An arginine in a surface loop, held by three consecutive residues of an antibody light chain, marked this site on a bacterial putative pterin-4-alpha-carbinolamine dehydratase. The binder was an antibody Fv. No experiment stood behind the structures or binding outcomes described here; all were predictions.

Target sequence: MKLIDQHCTHGAPALDPATIQTRLLDVPEWQAIDGTIAREFTFANYRATIDFVNAIANMAEAQNHHPEMTVGYRRCTVAYTTHSAGGALSDNDFICAARADAIYVQGPSA

Starting Fv: VH: EVTLKESGPALVKPTQTLTLTCTFSGFSLSTSQLIAGWIRQPPGKALEWLANIFLNDAKSYNPSLKNRLTISKDTSKNQVVLTMTNMDPVDTATYYCARVKNQAFDVWGQGTMVTVSS VL: DIQMTQSPSSLSASVGDRVTITCLASEDINKYLAWYQQKPGKAPKLLIYAASKLQSGVPSRFSGSGSGTDYTLTISSLQPEDFATYYCQQDYSEAETFGGGTKVEIK

In silico complex, binder last:
């Protein structure tokens, strides 16, 4: 089952390191550091950046799993961790990372 | 290994429209989160950026050339296309396509020389 | 447009020398800067991205530094194959711009 077809669940458990490496193959543009996965997204202009931020916010609300975002002029860094798993990575982080990637591909007029 | 190759005419007459095609190999535009761009270099001069296209079809153009440029992609052919209208002898240059990764042009085509002359 | 001013425009150096090339942006580009090497008749090759990150396959004698408006490419020990023209490029603004280039000649 593809990550983008899955939904975040309450109380998702921390993943072991081997599973994390497998999940990273599904989101190859994301980097894992200290219980967090993050990706910097690049845009043609500020409007496109803000439209993406709003689309991520909508997805985060629907999944009830929220990232930290750093928003710049033509960039947005999206970072996920699962606080209820002790600040470790869970499947929710990878589900939302895959969904964020799909939103980026879809573009401003989806 | 990702490679890019430019194709198009070597000679264009003034006022004509130039169409250049960049073909990607070793990488698919249809499954990639790729940004691609075009850069030119007049003989003996510096590099000049022309346009970028994002996978989501967003585009950016050099403001001084914006009215003359159109960038597009055909993911089924693994191609990016640049069209430049109203060519002039000052547009004589080597035209490169390149992939953007980590916000830099990390892979370049070999370039194609375009001469604009009567 | 953000103007990128490279200096020097050319230099001559001996094998083994430490070479420093500078790039000044007309406004803060927040480390969205790349360095390229171009040999005659060839396409440019990426050396450094994000001001200081070394591209895969590039020798460690190349390094980049800087922030704000001031950026530097350093070749710690110049080799015969480093004879080339070097360009900086900013990717902060919507319109990407290159510096004018620095030609490095080996004595």
């Amino acid at each position: 089952m593809k990550l983008i077809d899955q939904h975040c669940t309450h109380g998702a458990p921390a993943l072991d390191p081997a599973t994390i490496q497998t999940r990273l193959l599904d989101v190859p543009e994301w980097q894992a550091i200290d219980g967090t996965i993050a990706r910097e997204f690049t845009f043609a202009n500020y409007r496109a950046t803000i439209d993406f931020v709003n689309a991520i916010a909508n997805m985060a609300e629907a999944q009830n799993h929220h990232p930290e975002m750093t928003v710049g002029y033509r960039r947005c860094t999206v970072a996920y961790t699962t606080h209820s798993a002790g600040g470790a990575l869970s499947d929710n982080d990878f589900i939302c990372a895959a969904r964020a990637d799909a939103i980026y591909v879809q573009g401003p007029s989806a | 290994e990702v490679t890019l190759k430019e194709s198009g005419p070597a000679l264009v007459k003034p006022t004509q429209t130039l169409t250049l095609t960049c073909t990607f190999s070793g990488f698919s535009l249809s499954t990639s989160q790729l940004i691609a761009g075009w850069i030119r270099q007049p003989p003996g001069k510096a590099l000049e950026w022309l346009a970028n296209i994002f996978l989501n079809d967003a585009k950016s153009y050099n403001p001084s050339l914006k009215n003359r440029l159109t960038i597009s992609k055909d993911t089924s052919k693994n191609q990016v296309v640049l069209t430049m209208t109203n060519m002039d002898p000052v547009d004589t240059a080597t035209y490169y396509c390149a992939r953007v990764k980590n916000q830099a042009f990390d892979v370049w085509g070999q370039g194609t020389m375009v001469t604009v002359s009567s | 447009d953000i103007q990128m001013t490279q200096s020097p425009s050319s230099l001559s150096a001996s094998v083994g020398d430490r070479v420093t090339i500078t790039c000044l942006a007309s406004e803060d580009i927040n480390k969205y800067l790349a360095w390229y090497q171009q040999k005659p008749g060839k396409a440019p090759k990426l050396l450094i991205y994000a001001a200081s990150k070394l591209q895969s396959g590039v020798p460690s004698r190349f390094s980049g530094s800087g922030s704000g408006t001031d950026y530097t490419l350093t070749i710690s020990s110049l080799q015969p194959e480093d004879f080339a023209t070097y360009y900086c490029q900013q990717d902060y603004s919507e319109a990407e711009t290159f510096g004018g280039g620095t030609k490095v000649e080996i004595k």

Binder residues carry the prefix H: (heavy) or L: (light), and target residues carry none. Numbering is sequential along each chain and follows no antibody scheme. At the start, CDR-L3 lay against that arginine, R74, and its neighbours Y73 and R75, while CDR-H2 covered T42 to A44, V105 and G107. Each variant was compared with its parent, the best design up to that point.

For Q to R at position H:33, the predicted effect on binding was flat, and the parent stayed. In CDR-H1, glutamine had hydrogen-bonded to R39, whereas arginine rested on V105. H:L55 also reached Y104, and H:K101 formed a salt bridge with E29, so gains and losses may have cancelled.

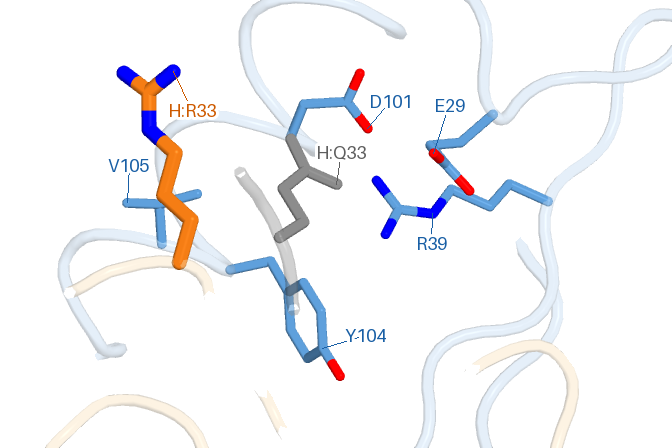
Q to R at position H:33, with the old side chain gray, the new one orange, and target residues E29, R39, D101, Y104 and V105 blue. Dashes in these pictures mark polar contacts in a single prediction; a bond that most other predictions lack is treated as absent in the text.

Modelling suggested that, upon L to V at position H:55, the binder gained affinity. Leucine in this CDR-H2 position had touched V105 alone, while valine lay against both Y104 and V105, although H:N56 lost contact with G107. The shorter, beta-branched side chain probably sat better against this helix. The variant became the parent.

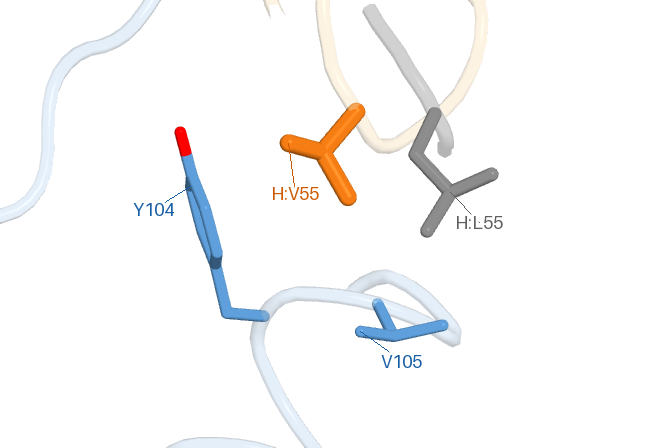
L to V at position H:55, beside Y104 and V105.

Computed affinity after V to I at position H:100 stood level with that of the parent. Neither side chain at this CDR-H3 position kept a lasting contact with the target, so the extra carbon apparently had nothing to engage. Valine stayed.

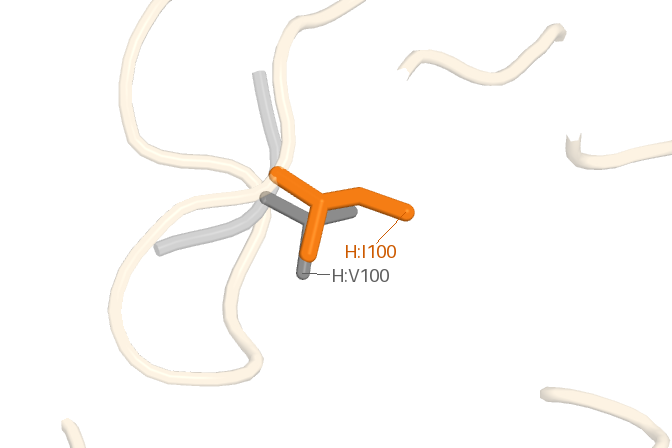
V to I at position H:100, with no target residue near enough to be drawn.

What Q to D at position H:103 did to predicted binding was improve it. The CDR-H3 glutamine had hydrogen-bonded to E40 and leaned on R75. Aspartate made a salt bridge with R75 and a hydrogen bond to T42, and these seemingly outweighed the cost of placing a negative charge near E40. The mutation was carried forward.

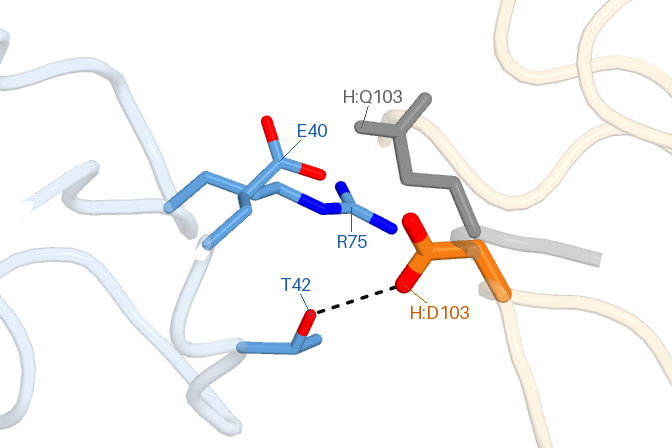
Q to D at position H:103, among E40, T42 and R75.

With D to G at position L:91, the binder was predicted to underperform the parent. The CDR-L3 aspartate had formed salt bridges and backbone hydrogen bonds with both R74 and R75. Glycine kept only the backbone bonds, and L:Y92 added one to R75. Losing the side chain, or loosening the loop, may have been responsible. Aspartate was retained.

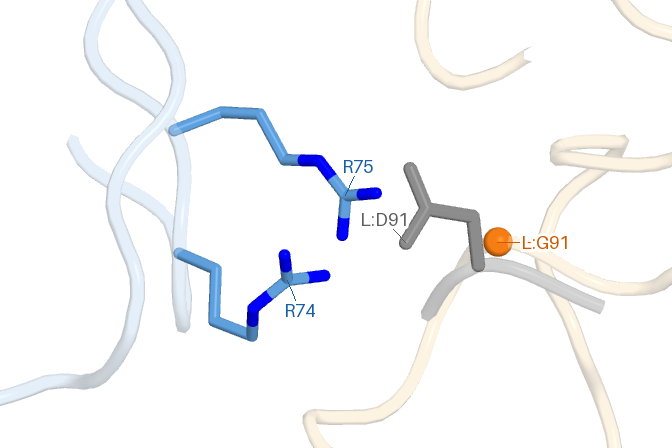
D to G at position L:91, facing R74 and R75.

For Y to L at position L:92, the computed call was weaker binding, and the variant was dropped. Leucine preserved the backbone hydrogen bond to R74 and added one to R75, but lost the tyrosine's packing against Y73. A new contact between H:Q33 and Y104 did not compensate, which suggested that the meeting of the two aromatic residues mattered.

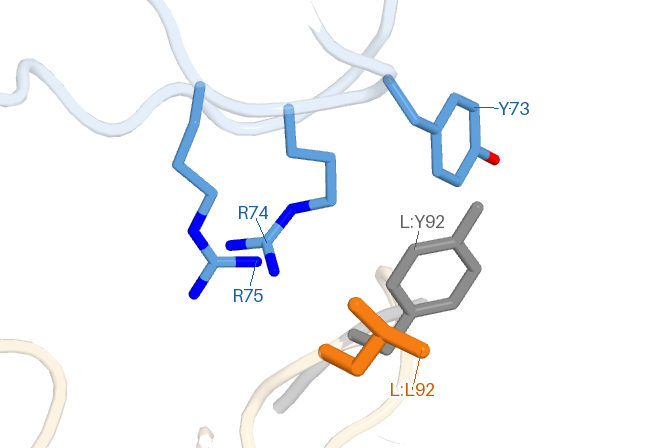
Y to L at position L:92, with Y73, R74 and R75.

Modelling indicated that, upon Y to F at position L:32, the binder retained its affinity. This CDR-L1 ring still lay against R75, but without its hydroxyl it could not hydrogen-bond to E40. That bond apparently contributed little, as is common where water can serve as a partner instead. The parent was unchanged.

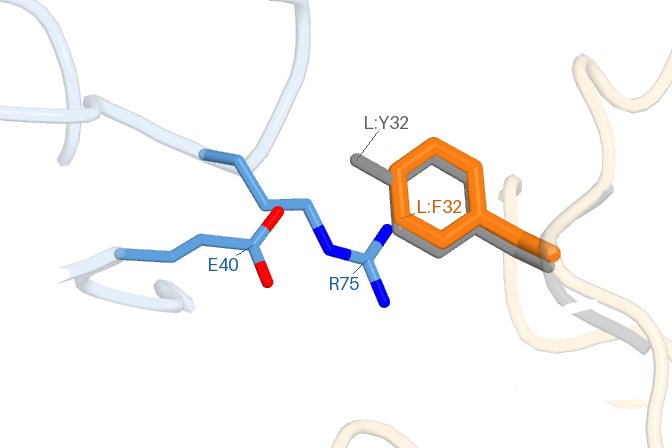
Y to F at position L:32, near E40 and R75.

Predicted affinity after E to W at position L:94 stood far below that of the parent. Glutamate had fitted against N45 and Y73 and hydrogen-bonded to Y73. Tryptophan gave up all of this and settled on R74, while L:Y92 gained a backbone bond to R75. The bulky indole probably could not occupy the niche that suited a flexible, polar side chain, and it was discarded.

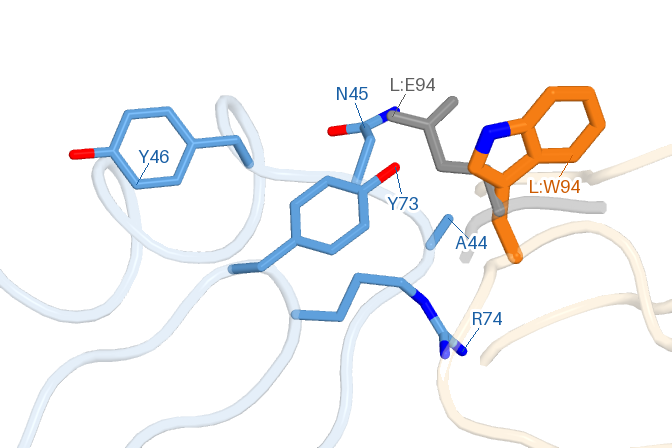
E to W at position L:94, with A44, N45, Y46, Y73 and R74.

The effect of D to Y at position L:91 was to reduce modelled binding. As with glycine, the backbone bonds to R74 and R75 survived, the salt bridges vanished, and L:Y92 gained a backbone bond to R75. An aromatic ring seemed a poor substitute for aspartate here, so the parent stood.

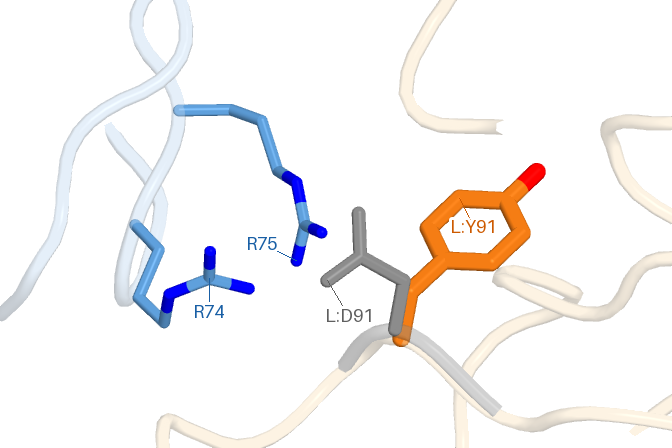
D to Y at position L:91, beside R74 and R75.

With F to Y at position H:54, the binder appeared in the models to match the parent. Both rings covered F43 and A44, and the new hydroxyl also hydrogen-bonded to R74. That bond may only have repaid the cost of stripping water from the two groups. Phenylalanine was kept.

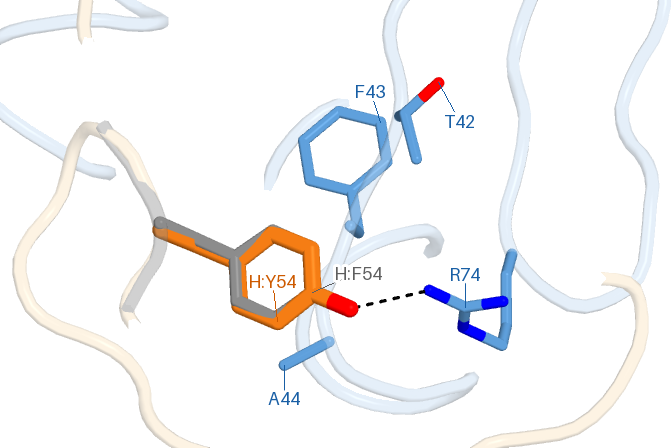
F to Y at position H:54, with T42, F43, A44 and R74.

For N to F at position H:56 together with Y to Q at position L:92, predicted binding went down. Asparagine had touched G107, whereas phenylalanine spread over F43, Y104, Q106, G107 and P108, and H:V55 lost V105. Glutamine at L:92 made backbone bonds to R74 and R75 but, like leucine, let go of Y73. That loss was a plausible cause, though the two mutations could not be judged separately. Neither was kept.

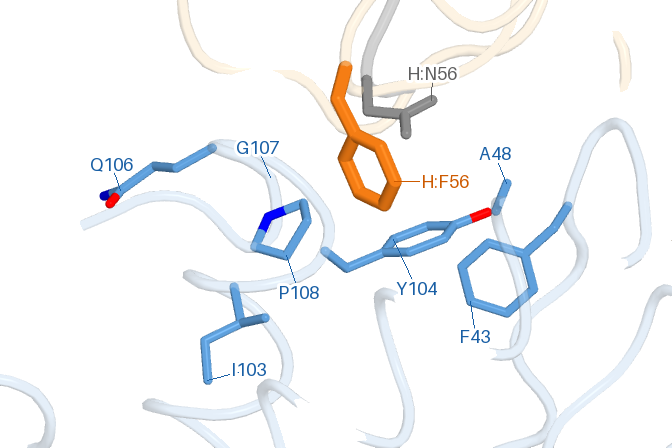
N to F at position H:56, with target residues including F43, Y104, Q106, G107 and P108.

Modelling suggested that, upon Q to G at position H:33 and S to N at position H:60, affinity rose. Glycine surrendered the glutamine's hydrogen bond to R39 and its contact with V105, and only grazed E29 and R39. However, H:S32 now hydrogen-bonded to R39, including through the backbone, and H:I35 met T42, perhaps because CDR-H1 could settle closer.

In CDR-H2, where serine had made no lasting contact, H:N60 rested on A44 and hydrogen-bonded to its backbone. Meanwhile L:E94 lost its packing against Y73. Either mutation or both could have supplied the gain, and both passed into the new parent.

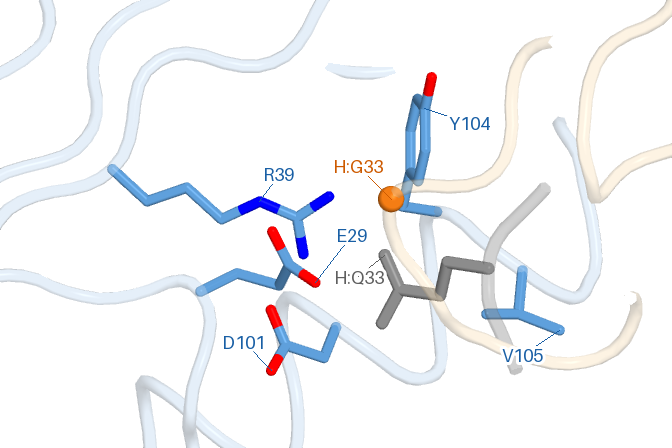
Q to G at position H:33, with E29, R39, D101, Y104 and V105.

Expected affinity after Y to I at position L:92 fell below the parent's. Isoleucine merely brushed Y73, R74 and R75, losing both the packing against Y73 and the backbone bond to R74. As with leucine, hydrophobicity alone seemed unable to replace the ring, and tyrosine stayed.

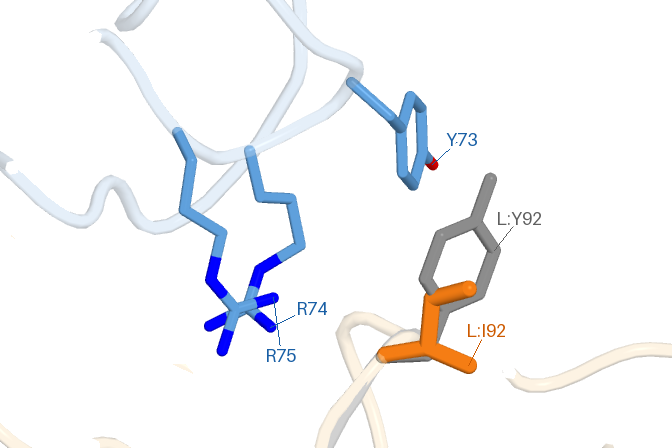
Y to I at position L:92, near Y73, R74 and R75.

What V to E at position H:55 and D to G at position L:91 jointly did to computed binding was weaken it. Glutamate kept Y104 but lost V105, a nonpolar partner ill suited to a carboxylate, and glycine again removed the salt bridges to R74 and R75. The backbone bonds linking H:S32 to R39 and H:N56 to Y104 also went, as did the contact of H:F54 with T42. In return, H:N56 reached P108 and L:Y92 made a backbone bond to R75. Since glycine had already been unfavourable alone, the glutamate's share remained uncertain. The pair was set aside.

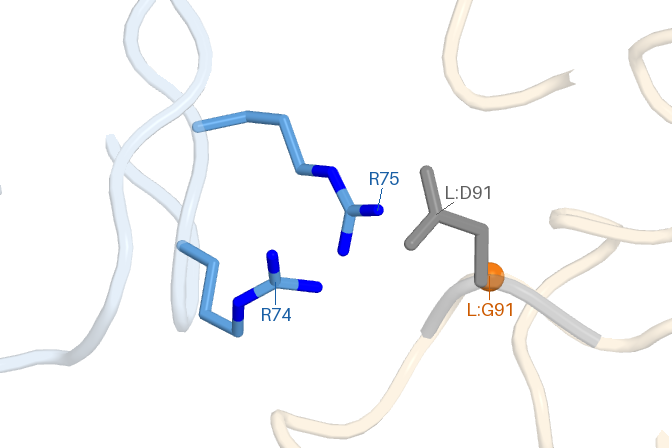
D to G at position L:91, shown with R74 and R75.

With N to M at position H:56, the binder was predicted to equal the parent, which was retained. Methionine lay against Q106 and G107, giving up the asparagine's contact with V105 and its hydrogen bond to the Y104 backbone. Elsewhere, H:S32 released R39 and H:I35 left T42, while L:Y32 bonded to E40 and L:E94 regained its packing against Y73. The exchanges apparently balanced.

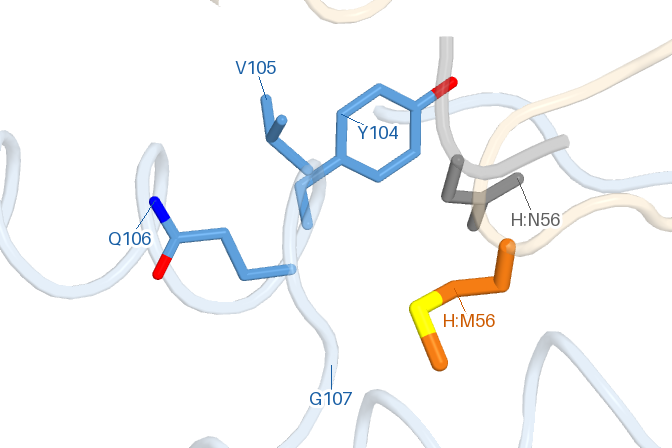
N to M at position H:56, along Y104, V105, Q106 and G107.

For D to R at position L:91, the prediction was essentially unchanged binding. Arginine kept the backbone bonds but replaced the salt bridges with a positive charge close to R74 and R75. New hydrogen bonds from H:N60 to R74 and L:Y32 to E40, with a backbone bond between L:Y92 and R75, may have compensated, but the contacts did not fully explain this tolerance. Aspartate stayed, although its charge could not be considered indispensable.

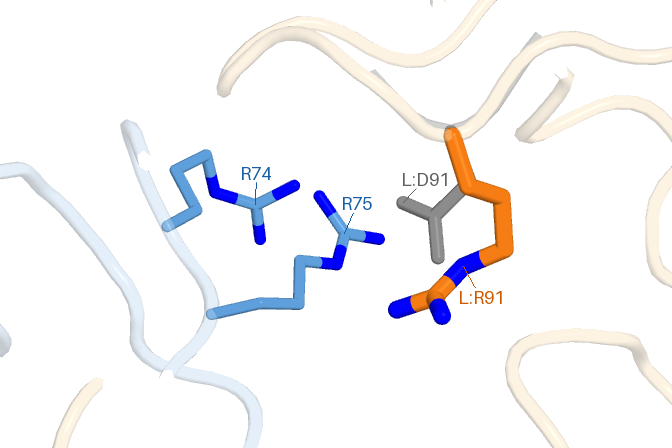
D to R at position L:91, next to R74 and R75.

Modelling indicated that, upon S to Q at position L:93, affinity held steady. Both residues made the same backbone hydrogen bond with R74, which probably explained why the side chain mattered little. L:E94 gained packing against Y73 and R74 without evident benefit, and serine remained.

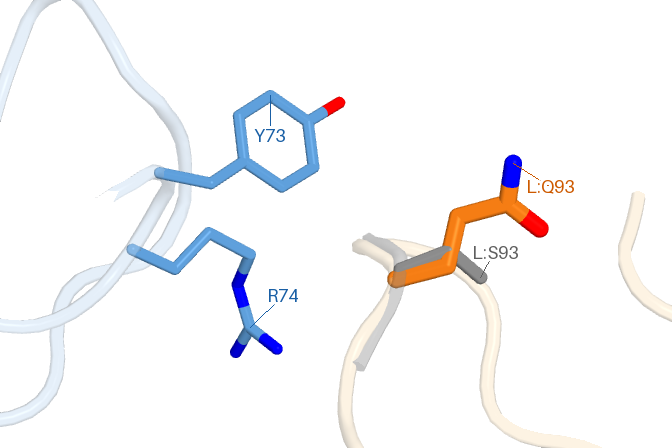
S to Q at position L:93, beside Y73 and R74.

The best design overall combined Q to G at position H:33, L to V at position H:55, S to N at position H:60 and Q to D at position H:103 with an unchanged light chain. Its predicted binding was far better than that of the starting Fv, and its interface was modelled with confidence.

Final Fv: VH: EVTLKESGPALVKPTQTLTLTCTFSGFSLSTSGLIAGWIRQPPGKALEWLANIFVNDAKNYNPSLKNRLTISKDTSKNQVVLTMTNMDPVDTATYYCARVKNDAFDVWGQGTMVTVSS VL: DIQMTQSPSSLSASVGDRVTITCLASEDINKYLAWYQQKPGKAPKLLIYAASKLQSGVPSRFSGSGSGTDYTLTISSLQPEDFATYYCQQDYSEAETFGGGTKVEIK

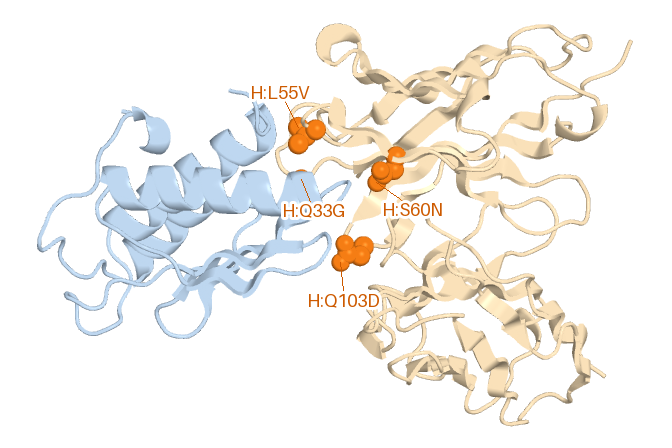
The whole final complex, with the target pale blue, the binder pale orange, and side chains that differ from the start as orange spheres.

The predictions favoured a binder that held Y73, R74 and R75 with CDR-L3, using backbone hydrogen bonds, a tyrosine at L:92 against Y73, and a glutamate at L:94 by N45 and Y73. Aspartate suited L:91, though arginine was tolerated, and aspartate at H:103 engaged both R75 and T42. In CDR-H2, they favoured a compact hydrophobic residue at H:55 against Y104 and V105, and accepted either phenylalanine or tyrosine at H:54 over F43 and A44. Glycine at H:33 and asparagine at H:60 were supported only as a pair.

The changes to avoid, by these predictions, were tryptophan at L:94 above all, aliphatic replacements at L:92, and glycine or tyrosine at L:91. Positions L:32, L:93, H:56 and H:100 each accepted a substitution without gain, and an added contact did not by itself mean stronger predicted binding.